Client: A histidine sits on a helix beside a strand in my target, the hydrogenase maturation factor HypA. How does my nanobody meet that site?

Target: MHEYPITEQIIKIAGDHCRKAHGSKVTKVSLVIGDYSGYVGESVQMYFDIISQDTICEGALVDITHVKPKLRCAKCGELFEKKPMTFDCPKCDGQGEPTEIGKEFYIESIEIE

Starting nanobody: QVQLVESGGGVVQPGRSLRLSCAASGFSDDWESMGWYRQAPGKQRELVASINLGDGSTNYADSVKGRFTISRDNSKNTMYLQMNSLKPEDTAVYYCARRGLVDREYGITLIYWGQGTQVTVSS

Predicted structure:
């Protein structure tokens, strides 16, 4: 349910751009989704397949690029990938703090014909 | 009504040449580049060559450098791919495409695909 409204919006955006460009069909939508975005890519795919029926996006492929979260060390400032079960900085004895990296949700590209 | 129409595909022997054409109609001025892509059965569609519509710069896949040349006519509505020294590995459906940035706030790229033309290189 959480992914249903955002997927509806994706279909509307892709369709609007396709129509403005005088295309006949959306064939692929490429998304960037962070692991900490609060959205599950598999649910977006499922809702896309359902909601896109009878629209200009029907049958389009959804290609999802996942972004792993990154932390910033509170002591030395080093930016590093969040690994499971640890916040330890790889460069010093400090601890990582959350960043916005990994919270992404956006359309990267739309393919049409 | 927008169209990209590829032509010039066919069956040729290794070492021979083909010239593909891509006729564009109905496109507005806000497209940034044109290119050729190819897809062999069971493989992903890959970039072959592209040309930037603003500055004319070109880009080629490593597998075709020195053998293929992308070009366009003065109208910017017809793009060509000259394919020399063809190899069996070049066998694929070749697609003409246009790419543009269509949403500045969100950075969304739009890609318009042609229908494709078959190129088969076999002895």
């Amino acid at each position: 349910m959480h992914e249903y409204p955002i997927t509806e919006q994706i279909i509307k955006i892709a369709g609007d751009h396709c129509r403005k460009a005088h295309g006949s069909k959306v064939t692929k939508v490429s998304l960037v989704i962070g692991d900490y975005s609060g959205y599950v890519g598999e649910s977006v795919q499922m809702y896309f397949d359902i909601i896109s029926q009878d629209t200009i996006c029907e049958g389009a492929l959804v290609d999802i690029t996942h972004v792993k979260p990154k932390l910033r060390c509170a002591k030395c400032g080093e930016l590093f990938e969040k690994k499971p079960m640890t916040f330890d900085c790889p460069k010093c004895d400090g601890q990582g703090e959350p960043t916005e990296i990994g919270k992404e949700f956006y359309i990267e590209s739309i393919e049409i014909e | 009504q927008v169209q990209l129409v590829e032509s010039g595909g066919g069956v040729v022997q290794p070492g021979r040449s083909l010239r593909l054409s891509c006729a564009a109609s109905g496109f507005s001025d806000d497209w940034e580049s044109m290119g050729w892509y190819r897809q062999a059965p069971g493989k992903q569609r890959e970039l072959v060559a592209s040309i930037n519509l603003g500055d004319g710069s070109t880009n080629y896949a490593d597998s075709v450098k020195g053998r293929f040349t992308i070009s366009r006519d003065n109208s910017k509505n017809t793009m060509y791919l000259q394919m020399n020294s063809l190899k069996p590995e070049d066998t694929a459906v070749y697609y003409c495409a246009r790419r543009g940035l269509v949403d500045r706030e969100y950075g969304i790229t739009l890609i318009y695909w042609g229908q494709g033309t078959q190129v088969t290189v076999s002895s």

Consultant: Its CDR3 loop pairs with the strand. Numbering each chain sequentially, binder Thr109, Ile111 and framework Trp113 make backbone hydrogen bonds along target Glu108, Ile110 and Ile112, while binder Val102 rests against that histidine, target His17. All structures and binding changes here are computed, not measured.

Client: Would binder Val102 to Thr with Gly107 to Phe be a gain or a loss?

Consultant: A predicted loss. Val102 meets target His17 and Gly107 grazes target Glu108, but the mutant has no reliable placement. Either added polarity or bulk could be responsible.

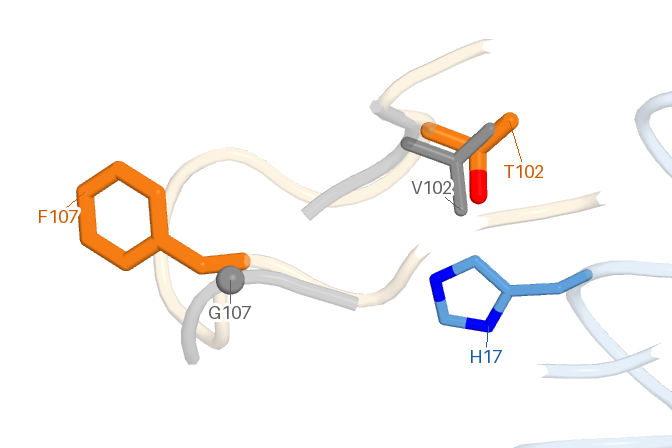
Val102 to Thr and Gly107 to Phe near target His17, with old side chains gray, new ones orange and target residues blue. Only one of the repeated predictions is pictured each time, with dashes for its possible hydrogen bonds; only those that persist from model to model count as bonds in the text.

Client: Does Ile108 to Leu with Ile111 to Val make a better or worse binder?

Consultant: Worse, as modelled. Binder Ile108 lies against target Ile107 and Ile110, and binder Ile111 against target Glu111. Both substitutions stay hydrophobic, yet docking becomes uncertain, so shape may matter.

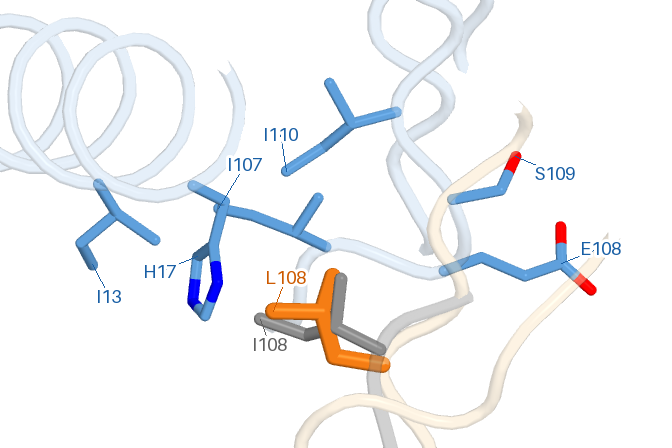
Ile108 to Leu near target Ile107 and Ile110.

Client: Is Asp103 to Ser with Thr109 to Lys an upgrade?

Consultant: No, a predicted downgrade. Binder Asp103 brushes target His17, and Thr109 touches target Ser109. No dependable complex emerges, perhaps because of the charge shift or the loss of strand-favoring threonine.

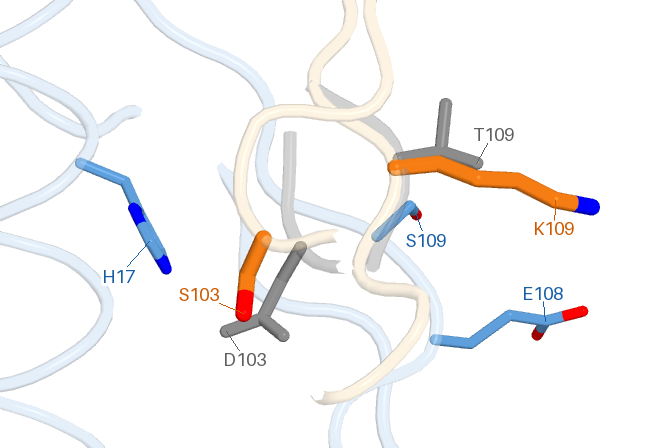
Asp103 to Ser and Thr109 to Lys near target His17, Glu108 and Ser109.

Client: Would Ile108 to Trp with Leu110 to Pro be worth keeping?

Consultant: No, predicted binding declines. The original pair covers target Ile107, Ile110 and Ile112, whereas the mutant cannot be placed confidently. Proline may distort the strand, or tryptophan may crowd it.

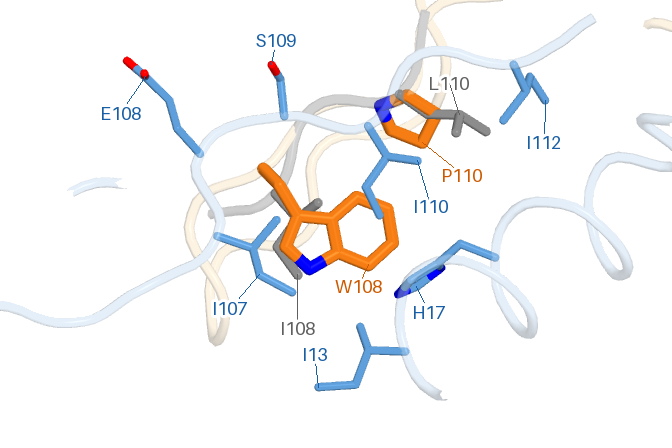
Ile108 to Trp and Leu110 to Pro, laid onto the earlier pose near target Ile107, Ile110 and Ile112.

Client: Is Asp103 to Gln with Ile111 to Trp a gain or a loss?

Consultant: A computed loss, with no settled pose. Binder Ile111 bonds to the backbone of target Ile110 and Ile112. A bulky ring might upset that pairing, though Gln103 could contribute.

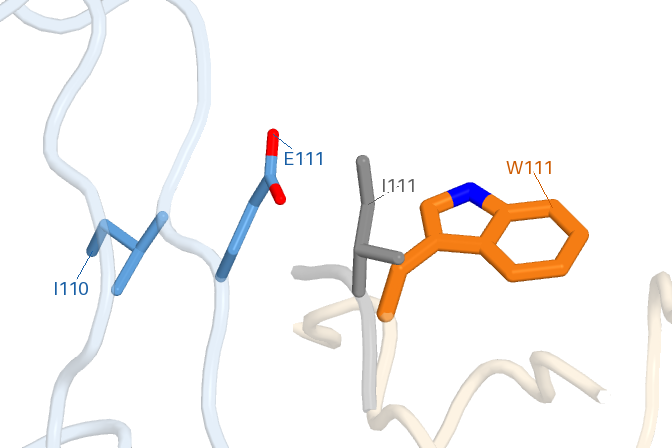
Ile111 to Trp, laid onto the earlier pose near target Ile110 and Glu111.

Client: Is the binder better or worse with Ile111 to Lys alone?

Consultant: Predicted to be worse. Lysine might seem suited to neighboring target Glu111, yet docking turns uncertain. Isoleucine's preference for strands may matter more than charge pairing.

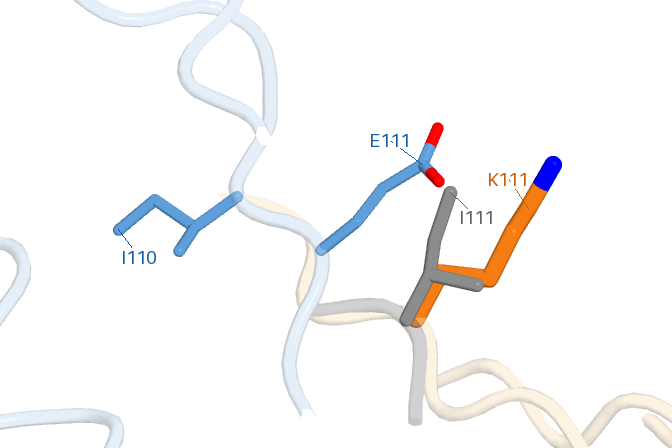
Ile111 to Lys near target Ile110 and Glu111.

Client: Is Tyr112 to His an upgrade?

Consultant: Yes, a large predicted upgrade, and it becomes the baseline. Histidine keeps tyrosine's contacts with target Ile112 and Glu113. Binder Gln1 now reaches target Ser24, Val2 forms a backbone hydrogen bond with target His22, and CDR1 Trp31 meets target Ala21, although binder Trp113 loses its packing against target Glu111. The smaller ring may let the nanobody settle closer.

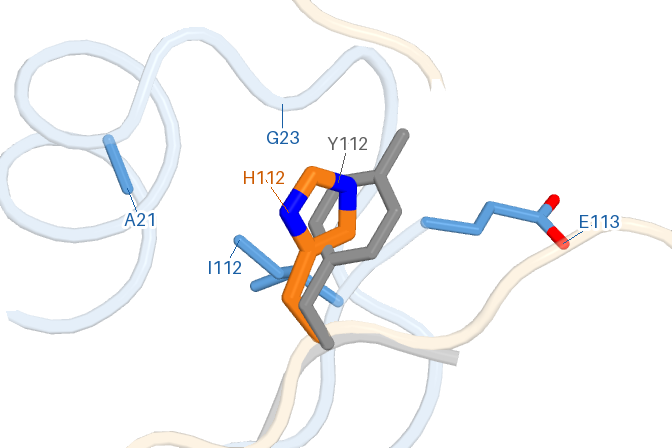
Tyr112 to His near target Ala21, Gly23, Ile112 and Glu113.

Client: Would Arg104 to Trp be worth keeping?

Consultant: Not especially; predicted binding barely changes. Neither side chain makes lasting contact with the target from this CDR3 position, and arginine stays.

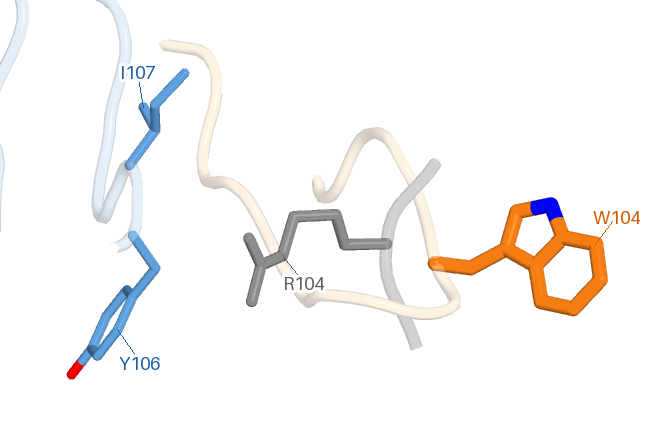
Arg104 to Trp with target Tyr106 and Ile107.

Client: Would Ile108 to Phe be a gain or a loss?

Consultant: Neither, as modelled. The ring retains target Ile107 and Ile110 and adds target Ile13, His17 and Glu108. Wider contact brings no evident benefit, so the baseline stands.

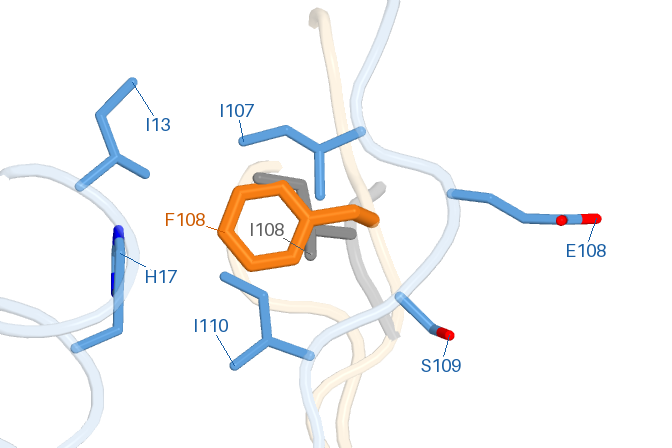
Ile108 to Phe near target Ile13, His17, Ile107 and Ile110.

Client: Does Ile111 to Met make a better or worse binder?

Consultant: Far worse, by prediction. Pairing with target Ile110 and Ile112 is no longer assured. Methionine is hydrophobic but lacks isoleucine's beta branch, a fork next to the backbone that probably helps keep the strand extended.

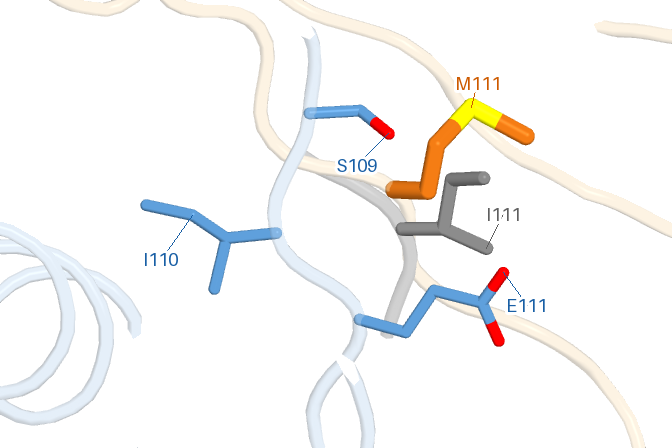
Ile111 to Met near target Ser109, Ile110 and Glu111.

Client: Is Gly107 to Arg with Ile111 to Lys an upgrade?

Consultant: No, a steep predicted downgrade. These positions lie by target Glu108 and Glu111, but the added positive charges yield no reliable complex. Lysine is the likelier cause, given its showing alone.

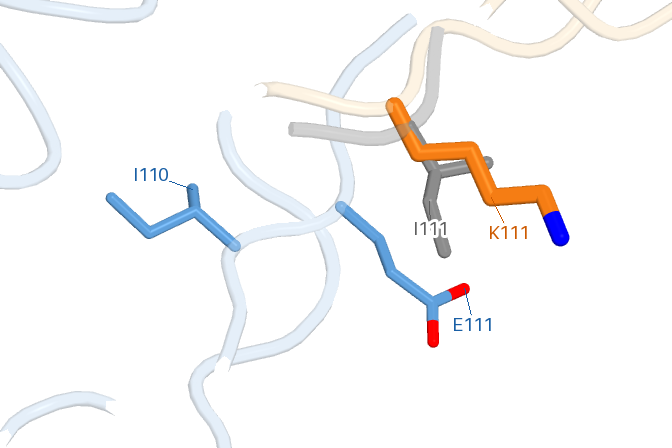
Ile111 to Lys, laid onto the earlier pose near target Ile110 and Glu111.

Client: Would Leu101 to Ile with Gly107 to Arg be worth keeping?

Consultant: Yes, predicted binding improves, and both join the baseline. Binder position 101 has no stable target contact before or after, and Arg107 gives up glycine's faint touch on target Glu108. The contacts don't explain the gain, and neither substitution can take sole credit.

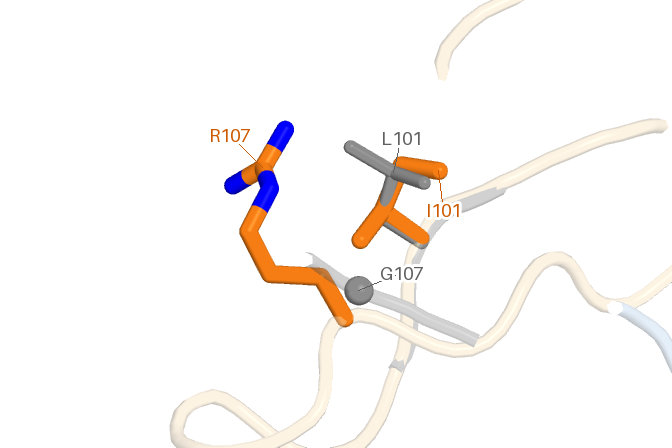
Leu101 to Ile and Gly107 to Arg, with no target residue close enough to draw.

Client: Is Leu110 to Pro alone a gain or a loss?

Consultant: A large predicted loss, leaving no trustworthy pose. Leucine nestles against target Ile110 and Ile112, and proline probably both removes that packing and kinks the binder strand.

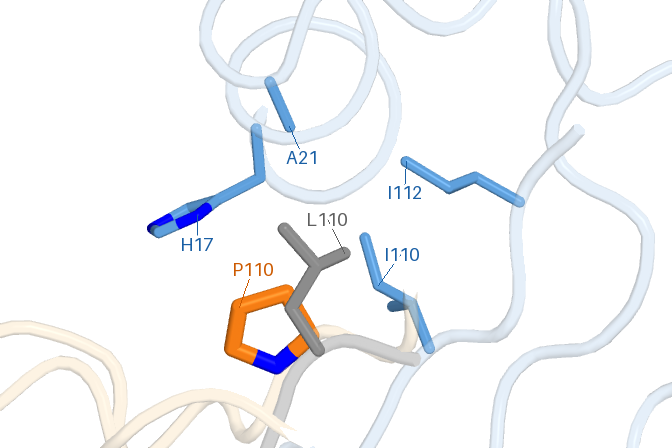
Leu110 to Pro near target His17, Ala21, Ile110 and Ile112.

Client: Better or worse with Ile108 to Phe and Ile111 to Arg?

Consultant: Much worse, as computed. The isoleucines lie along target Ile107 through Ile112, and the mutant finds no convincing fit. Phenylalanine alone is tolerated on an earlier baseline, which points toward arginine.

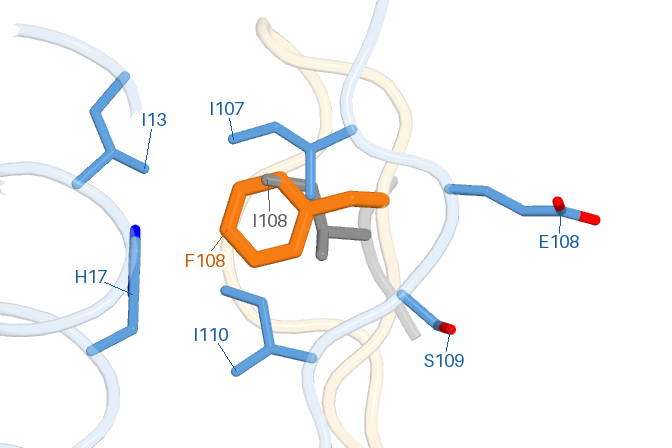
Ile108 to Phe near target Ile107, Ser109 and Ile110.

Client: Is Thr109 to Leu an upgrade?

Consultant: More of a predicted sidegrade, so threonine stays. Leucine preserves the backbone bonds to target Glu108 and Ile110 and the contact with target Ser109, suggesting the hydroxyl is dispensable.

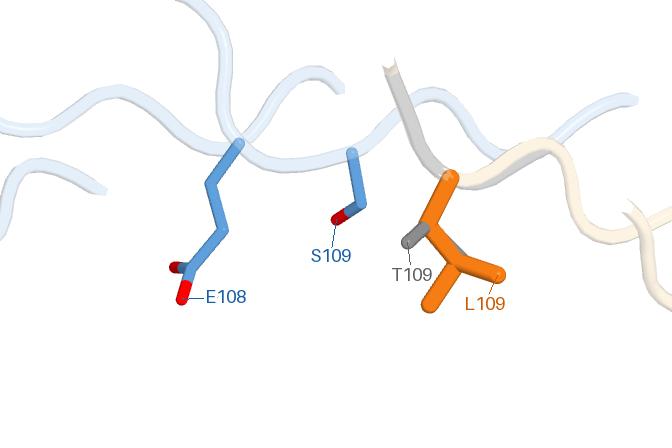
Thr109 to Leu near target Glu108 and Ser109.

Client: Would Gly100 to Ala be worth keeping?

Consultant: Yes, modelled binding improves, and it enters the baseline. Neither residue holds a target contact, so the interface offers no explanation. Alanine may stiffen CDR3.

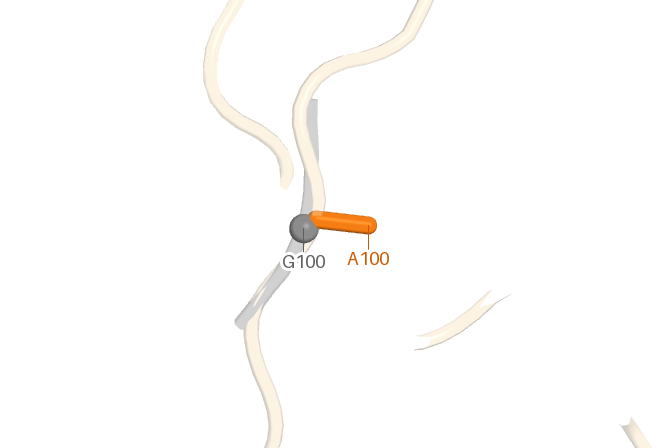
Gly100 to Ala, with no target residue close enough to draw.

Client: Would Leu110 to Lys with Ile111 to Glu be a gain or a loss?

Consultant: A heavy predicted loss, in a different pose. Lys110 touches target Ile112 and Glu113 but leaves target Ile110, and binder Glu111 keeps only the backbone bond to target Ile112. Lysine probably suits the hydrophobic patch poorly, and target Glu111 may repel the new glutamate.

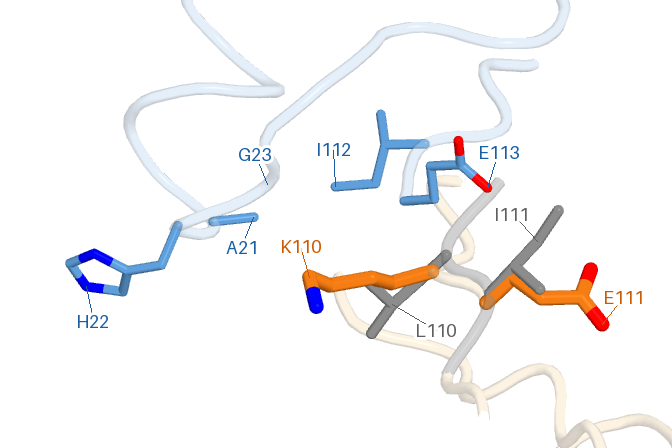
Leu110 to Lys and Ile111 to Glu near target Ile112 and Glu113, with the old binder laid onto the new pose.

Client: Does Ile111 to Val alone make a better or worse binder?

Consultant: Neither; predicted binding stays comparable, and isoleucine remains. Valine keeps the backbone bonds to target Ile110 and Ile112 and the packing against target Glu111. It is also beta-branched, which supports the idea that strand shape matters here.

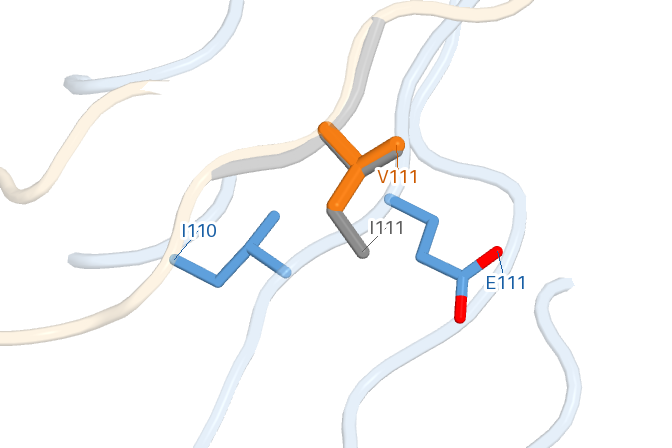
Ile111 to Val near target Ile110 and Glu111.

Client: Is Ile108 to Gln an upgrade?

Consultant: No, a large predicted downgrade. Glutamine hydrogen-bonds to target His17 and the backbone of target Ile107, but loses packing against target Ser109 and Ile110. Binder Tyr106 gains contact with target Tyr106, while binder Asp103 stops packing against target His17. The new bonds apparently cannot replace hydrophobic contact.

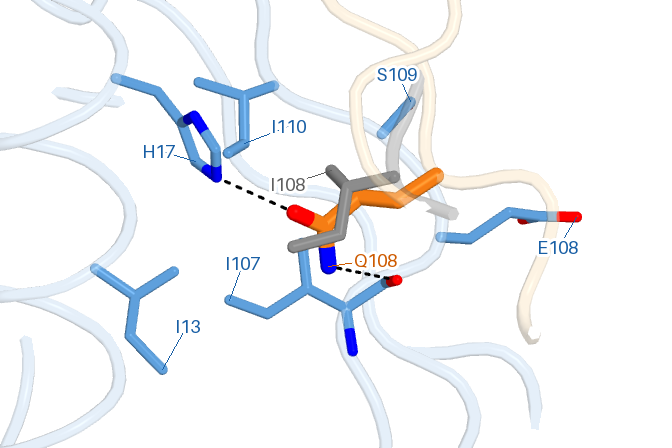
Ile108 to Gln near target His17, Ile107 and Ile110.

Client: Which design comes out best?

Consultant: The one carrying Gly100 to Ala, Leu101 to Ile, Gly107 to Arg and Tyr112 to His. Its interface is confidently modelled, and its predicted binding is far better than the starting design's.

Final nanobody: QVQLVESGGGVVQPGRSLRLSCAASGFSDDWESMGWYRQAPGKQRELVASINLGDGSTNYADSVKGRFTISRDNSKNTMYLQMNSLKPEDTAVYYCARRAIVDREYRITLIHWGQGTQVTVSS

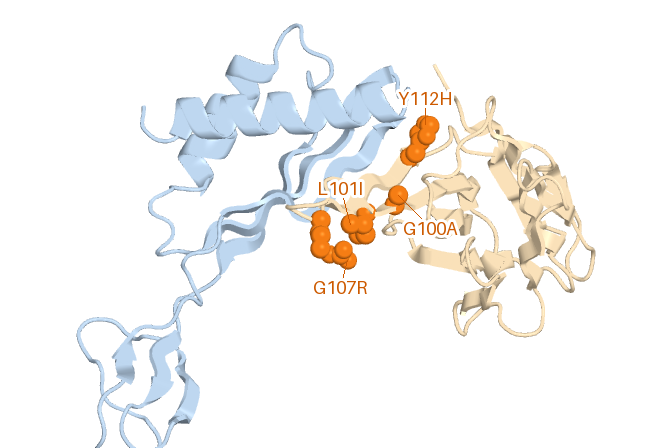
The final complex, with the target pale blue, the binder pale orange and side chains that differ from the start as orange spheres.

Client: What does this target want from a binder?

Consultant: The predictions favor an extended strand that pairs with the target's backbone through binder positions 109, 111 and 113. Position 109 accepts threonine or leucine, while 111 fares best with beta-branched isoleucine or valine. Hydrophobic binder Ile108 and Leu110 cover the target's isoleucines, with phenylalanine tolerated at 108. Binder Val102 and Asp103 meet target His17, and histidine is strongly preferred to tyrosine at binder 112. Away from direct contact, the predictions favor Ala100 and the pair of Ile101 and Arg107.

They argue against proline at binder 110, glutamine at 108, and lysine or methionine at 111. Tryptophan, arginine and glutamate at 111 also look risky, though each appears only alongside another substitution.